# Reshaping a minibinder against a TonB domain protein

Our target was a TonB C-terminal domain-containing protein from Pseudomonadota, and our starting point was an 85-residue minibinder.

Target sequence: MSMIRTLLFCLALAGTGAPALAAGRPGEKPVETLTRHGKWLVDYSRDACNLAAQMGEGKTSVIVRFTRYEPGDVFDLSVYGDRFRTDGVKVEGTADFGIAEKPVAIDGLSGDAGKLRAMFFSGVRLDGWERKGKGDLVPRITPEQEARATGMTLAIRGKRPVRLEFGSLGKPLAEMRKCMDALVTSWGYDAAQQAAGLRPVSAITSPGGWLSSNDYPPGALSGGHNGLVQIRLDVDPEGKVAGCFVLARTSPDDFADITCRAVARRARLQPALDAQGKPMRSFWVVKVHWLAG

Starting binder: SKEDEKEFIKIIISIFFFEFGKEDEDKIEKYLDDNLDELVTKFIDAEDPEEANKALNEFMKIINDYLKKNFGLDPDFIFRFLLLL

In silico complex, binder last:
């Protein structure tokens, strides 16, 4: 009766044999391969764009989810399935999309999405690029690179690696860009104007200084509760915070209201510039981590 | 199959709504199973994007009204447009 239970009861009829295993490098565990079952789903949510697919069938199936909260080439990666059960909260591993020279290092958190075991990885790029110097140019991920990404090998420390064969990301990620334009428009911005801007919103002071230990909710601190809050600020042409919106939060949530109050009160920001170099209304998307220890 | 697609969509919707907490999960899943099967089927069977969007909008309105009535949640909590590729 439950949709989750229906997914779990779909035994793969190919289960009479092992899934096709790609040979790994010497010294590595064998890689299990799951193939996309059915179509991609693109979700035009009020607060995010999501791209999701089912990988494999039955009890061993995985759901993969890519989430964007703002324009660009960075996404959050979520994976759901019984295989992602773990004893710890923090998880480490690599994701290999076939684009980077080496598997991309990923760090994340384990948790639950309802009855599903899940792992969540923030700030992932297909190419694994990381800023090493302040003046480094951020490379663009091209449609040709997206089209060449046909799967992901996910290697979580302490777990058997899994290969997710989902087909070319070219069309799915092009649709994610359409969703992102619609999202920005729904926030009350002209998406083309924002994309053509000479400078996005940026911090004048370190964002770490906008929160203090006194902001930690006392019950959450004494209980050892951590939290993660994704927010969007509306920023006016003078660089003042004109609004704060929670886009995502961990459950249970002790942190969403205090996150917006503290950031809205203390943020020091440079405004965005339009294509002519004039200050304009814009947005700033930021993820706040609340760690008790 | 179309039945498999329907179940996938229902699971994805449930994942997106699980942020309301565990005690509400079973109620929301039961409501989806009991009340939205026909509209999810119309969405899957739609031959063009406008039919798909119409079915989706009807089904999101029903979900939003249910959540407002039964949990006091803001009925505009999600603007959703789902697209199968």
């Amino acid at each position: 009766m439950s949709m989750i239970r229906t997914l779990l009861f779909c035994l793969a009829l190919a289960g009479t044999g092992a899934p096709a295993l790609a040979a790994g490098r010497p010294g590595e565990k064998p890689v299990e391969t799951l193939t996309r079952h059915g179509k991609w789903l693109v979700d035009y949510s009020r607060d995010a764009c999501n791209l999701a697919a089912q990988m494999g069938e039955g009890k061993t199936s995985v759901i993969v989810r890519f989430t964007r909260y703002e324009p660009g080439d960075v996404f959050d990666l979520s994976v759901y399935g019984d295989r992602f059960r773990t004893d710890g909260v923090k998880v480490e591993g690599t994701a290999d999309f076939g684009i980077a020279e080496k598997p991309v290092a990923i760090d994340g958190l384990s948790g639950d999405a309802g009855k599903l075991r899940a792992m969540f990885f923030s700030g992932v790029r297909l190419d694994g690029w990381e800023r090493k110097g302040k003046g480094d140019l951020v490379p663009r991920i091209t449609p040709e690179q997206e089209a060449r990404a046909t799967g992901m090998t996910l290697a979580i420390r302490g777990k058997r690696p899994v290969r997710l064969e989902f087909g070319s990301l070219g069309k799915p990620l092009a649709e994610m860009r359409k969703c992102m334009d619609a999202l920005v428009t729904s926030w009350g911005y002209d998406a083309a104007q924002q994309a053509a801007g000479l400078r996005p919103v940026s911090a004048i002071t370190s964002p770490g200084g906008w929160l203090s230990s006194n902001d930690y909710p006392p019950g959450a601190l004494s209980g050892g509760h951590n939290g993660l809050v994704q927010i969007r600020l509306d920023v006016d042409p003078e660089g003042k915070v004109a609004g704060c919106f929670v886009l995502a939060r961990t459950s249970p949530d002790d942190f969403a209201d205090i996150t917006c109050r503290a950031v809205a009160r203390r943020a020091r920001l440079q405004p965005a510039l339009d294509a002519q170099g004039k200050p304009m209304r814009s947005f700033w998307v930021v993820k706040v981590h609340w760690l008790a220890g | 199959s179309k039945e498999d697609e329907k179940e996938f969509i229902k699971i994805i919707i449930s994942i997106f709504f699980f942020e309301f907490g565990k005690e509400d999960e079973d109620k929301i899943e039961k409501y989806l199973d009991d009340n939205l099967d026909e509209l999810v089927t119309k969405f899957i069977d739609a031959e063009d994007p406008e039919e798909a969007n119409k079915a989706l909008n009807e089904f999101m309105k029903i979900i939003n009204d249910y959540l407002k009535k039964n949990f006091g949640l803001d009925p505009d909590f999600i603007f959703r447009f789902l697209l199968l590729l």

The site centered on the target's strand from W40 to D43, with neighboring strands bearing I63, Y80 and L116, several charged loops, and a helix carrying K171, P172 and E175. The binder met it mainly with its first helix and its C-terminal strand.

Every effect on binding described here, like every structure, is a computed prediction, not a measurement. Each round made replacements in the best design so far, which we will call the reference.

## Round 1

We began with I11→W, which was predicted to bind worse. In the binder's first helix, I11 had nestled against target I4, L7 and I63. With tryptophan, the binder could not be placed reliably, perhaps because the ring was too large for that hydrophobic patch.

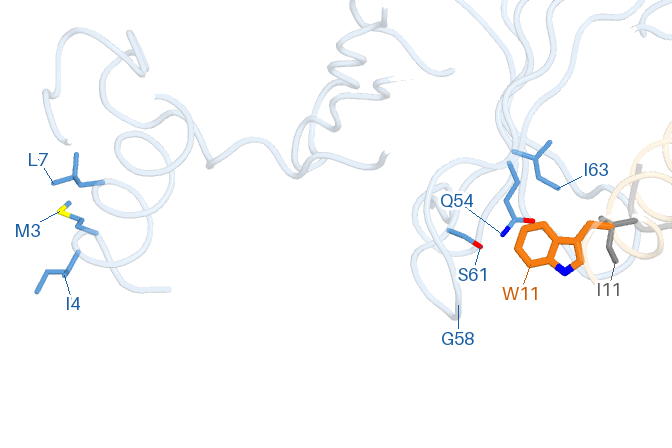
I11→W near target I4, L7 and I63, with the old side chain gray, the new one orange and target residues blue. In every panel, a dashed line is a polar contact in that particular model; the text goes by what most predictions agree on, which may be fewer bonds.

## Round 2

E7→R/F18→M/E29→D/L83→P was predicted to bind about as well, so the reference stood. Binder R7 gained a hydrogen bond to target S61, and D29 a salt bridge to target K115, but M18 only grazed target A113. Proline, lacking an amide hydrogen, lost the strand's backbone bond to target V42. Gains and losses may have cancelled in the shifted pose.

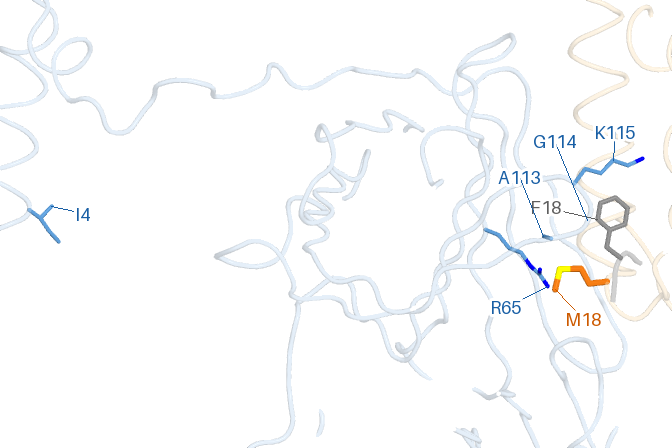
F18→M beside target I4, A113 and G114.

## Round 3

Next came F20→N/L82→V, predicted to bind better and adopted as the reference. Binder position 20 made no lasting contact before or after. In the strand, valine kept target L41 but let go of target D43, which binder F79 picked up as the pose moved. Valine generally suits strands, though these contacts do not clearly explain the gain.

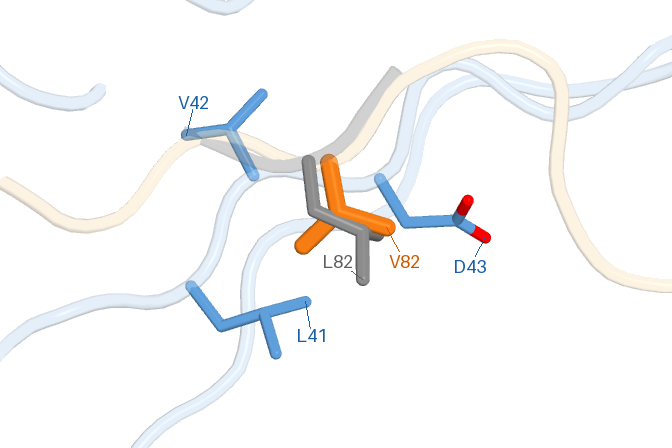
L82→V alongside target L41, V42 and D43.

## Round 4

With E29→L/L84→A, the design was predicted to bind worse. Binder E29 had formed a salt bridge with target K115, while L84 had rested on target K39 and L41. No dependable pose emerged, so we can only infer that removing the charge, shrinking the strand side chain, or both were costly.

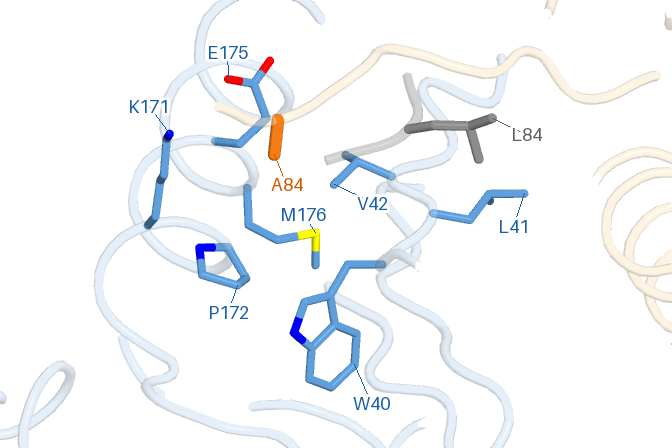
L84→A, laid onto the earlier pose, near target W40, L41 and P172.

## Round 5

The single replacement L85→D was predicted to bind better, and it was kept. The terminal leucine had paired with the backbone of target W40 and touched target V42, P172 and E175. Aspartate instead made a backbone hydrogen bond to target R36. The pose shifted, and binder D76 formed a salt bridge with target R46. An acidic tail plausibly suited the basic loop around target R36 and K39.

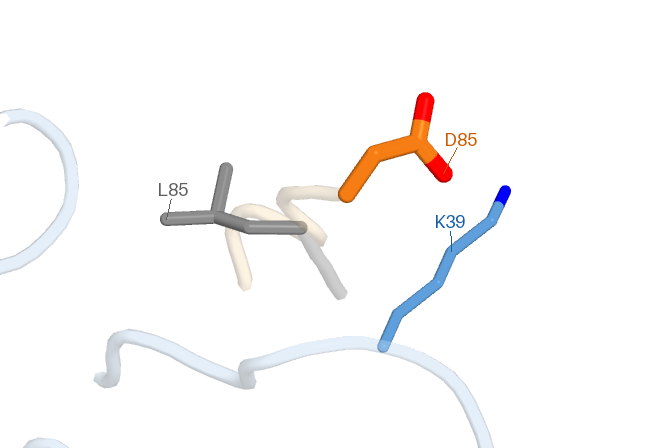
L85→D near target K39, with the old binder laid onto the new pose.

## Round 6

I15→L left predicted binding about the same and was set aside. Isoleucine had reached from the first helix to target Y80, A113 and L116, whereas leucine kept only Y80. A new contact between binder L84 and target P172 may have helped compensate.

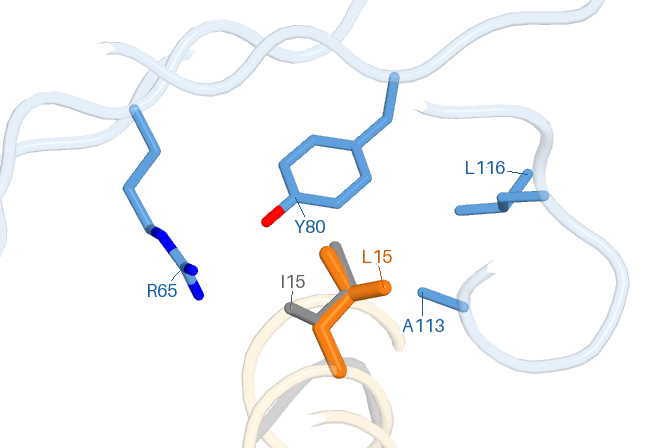
I15→L among target Y80, A113 and L116.

## Round 7

I9→F/I12→Q/F16→W/P49→N was predicted to bind better and became the reference. In a shifted pose, binder F9 and Q12 settled against target L41, which the isoleucines had only brushed. The new amides supplied hydrogen bonds, Q12 to target R65 and N49 to target K39. Binder W16, however, gave up phenylalanine's contacts with target D43, N50 and R65. Closer packing and polar pairing probably outweighed that, but no one replacement can take the credit.

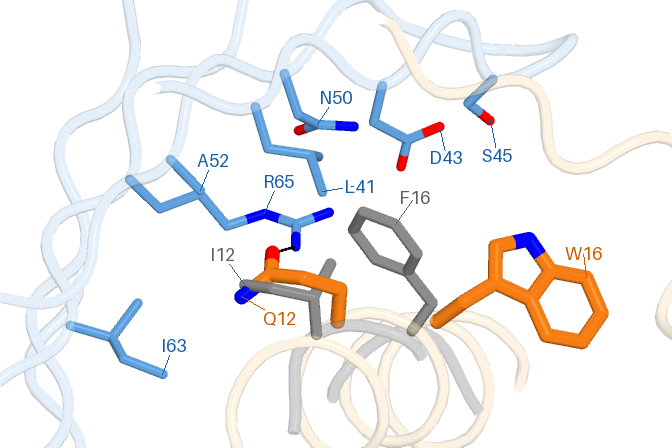
I12→Q/F16→W with target L41, D43, S45 and R65.

## Round 8

For F18→M/L84→V, the prediction was worse binding. Binder M18 held target A113 but lost target S251, while V84 kept leucine's contacts and added target K171. Elsewhere, binder N49 lost its hydrogen bond to target K39, and D74 its salt bridge to target R46. Those losses may explain the result, although neither replacement was isolated.

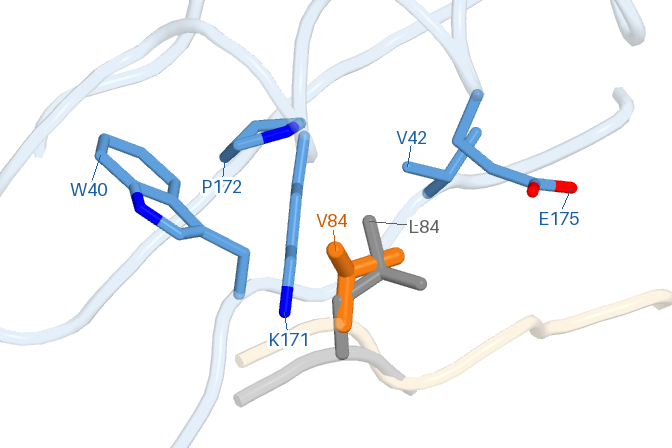
L84→V beside target W40, K171, P172 and E175.

## Round 9

I15→L/E25→Q was predicted to bind better, and both were carried forward. Binder L15 retained target Y80 and traded target R65 for A113 and L116, more natural company for a hydrophobic side chain. In the second helix, position 25 went from marginal contact to nothing steady. Binder Q12 released target R65 and, with W16, engaged target R46. Since leucine alone had been neutral in round 6, the gain may have depended on Q25 or on the remodelled helix.

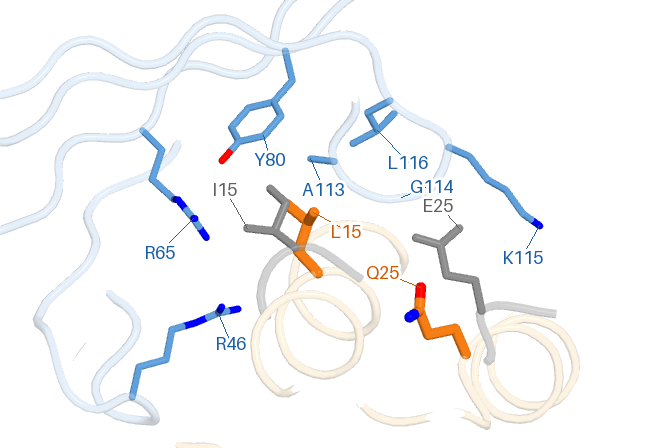
I15→L/E25→Q with target R65, Y80, A113, K115 and L116.

## Round 10

Predicted binding hardly changed with L84→I/D85→F, and the reference stayed. Binder I84 added contact with target K171. At the tail, phenylalanine lay against target K39 where aspartate had made a salt bridge, and binder N49 lost its bond to that lysine. Extra packing may have offset the lost polar interactions.

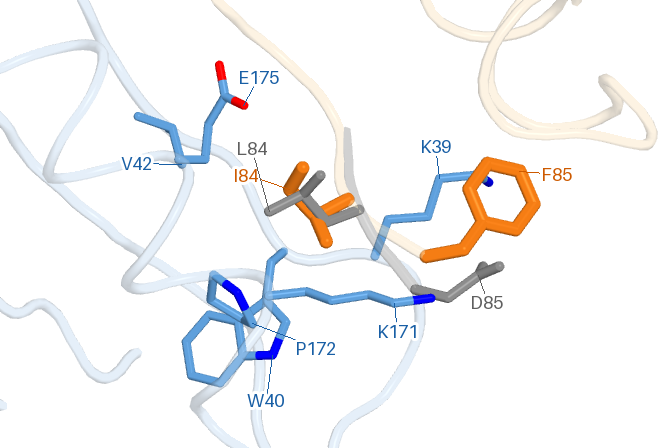
L84→I/D85→F near target K39, W40 and K171.

## Round 11

The pair D4→Q/I11→F was predicted to bind worse. Binder Q4 removed a like-charge encounter with target E57 and added hydrogen bonds to target Q54 and G56. Binder F11 spread onto target Y80 and A113, while its neighbor L15 lost target A113 and L116. Recalling round 1, we might suspect that an aromatic ring crowded this patch.

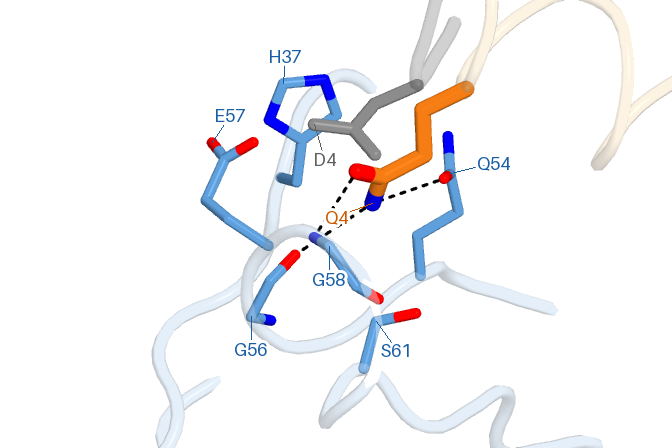
D4→Q among target Q54, G56, E57 and G58.

## Round 12

S1→D/F8→Y/V82→Q/L84→F was predicted to bind far worse. Binder position 1 kept its backbone bond to target H37. Tyrosine at 8 left target L41, A52 and A53 and hydrogen-bonded to the backbone of target G58. Binder Q82 exchanged packing against target Y44 and E175 for a hydrogen bond to that tyrosine, and F84 added packing with target W40 and V42. The first helix also lost its hold on target R46. Polar groups at packing positions, or extra bulk on the strand, could have been responsible.

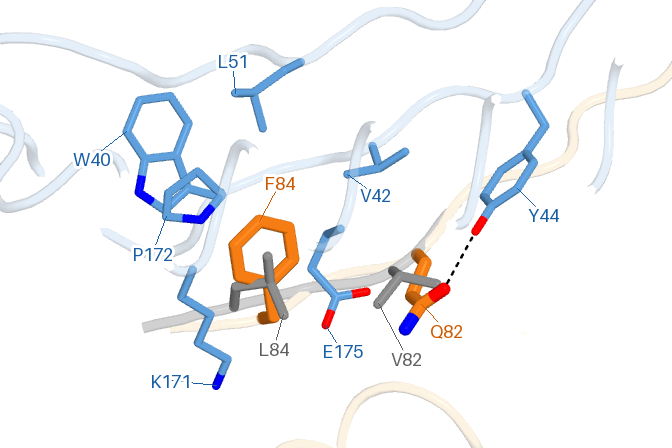
V82→Q/L84→F beside target W40, V42, Y44 and E175.

## Round 13

With E5→D/L84→V, the design was predicted to bind better and took over as the reference. Binder D5 preserved the hydrogen bond to target H37, and neighboring D4 gained contacts with target H37 and Q54. Binder V84, well suited to a strand, again added target K171. That same valine had been in the losing pair of round 8, so its partner or its surroundings apparently mattered.

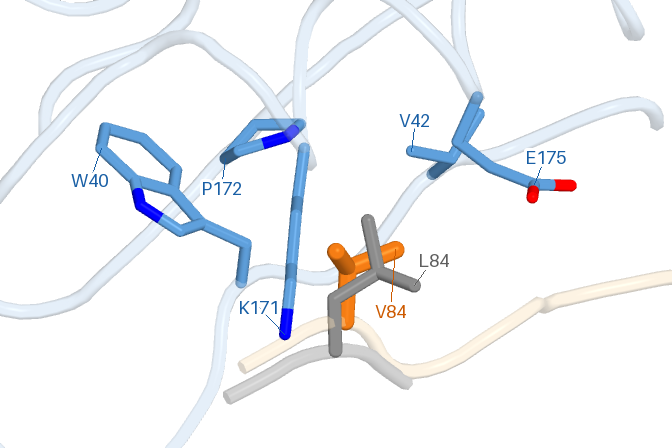
L84→V with target W40, K171, P172 and E175.

## Round 14

I11→V/R80→V was predicted to bind worse. Binder V11 still touched target I63 and L116, though it may have filled the space less fully. Binder V80 stayed paired with target Y44 but lost the backbone hydrogen bond to target S45. Either replacement could have contributed.

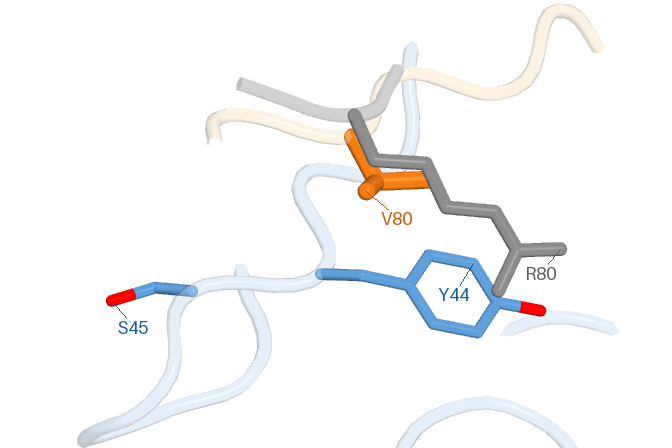
R80→V next to target Y44 and S45.

## What this target wants

The best design came from round 13 and was predicted to bind far better than the start, with a confidently modelled interface. It carried E5→D/I9→F/I12→Q/I15→L/F16→W/F20→N/E25→Q/P49→N/L82→V/L84→V/L85→D.

Final binder: SKEDDKEFFKIQISLWFFENGKEDQDKIEKYLDDNLDELVTKFIDAEDNEEANKALNEFMKIINDYLKKNFGLDPDFIFRFVLVD

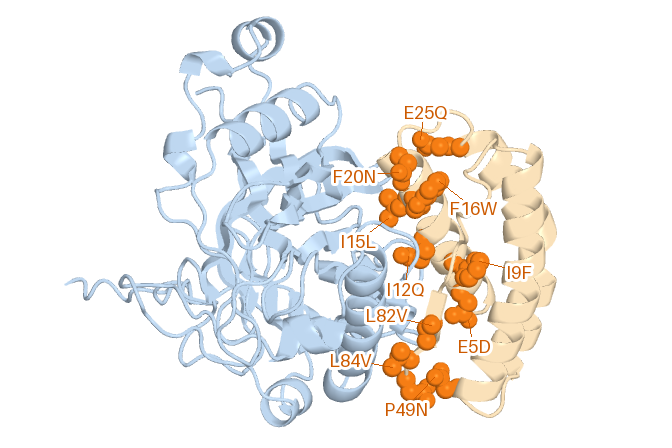
The final complex, with the target pale blue, the binder pale orange and side chains that differ from the start as orange spheres.

So what did the predictions favor? First came a paired strand. Binder R80, V82 and V84 made backbone bonds to target Y44, V42 and W40, a job that positions 81, 83 and 85 had done at the start. Compact valines faced the target's helix, while binder F81 and L83 covered target L41.

Second came a hydrophobic helix face, with binder F8 and F9 on target L41, I11 and L15 across target I63, Y80 and L116, and F18 on target A113.

Third came a polar rim. Binder D4 and D5 met target H37, N49 and D85 met target K39, E19 paired with target R46 and R65, and E29 with target K115.

The predictions disfavored tryptophan at binder position 11, and no variant that replaced that isoleucine did well. With less certainty, because these came in combinations, they also argued against polar groups at 8 and 82 and against alanine or phenylalanine at 84. Extra contacts at one position were no guarantee of better predicted binding when other residues lost theirs.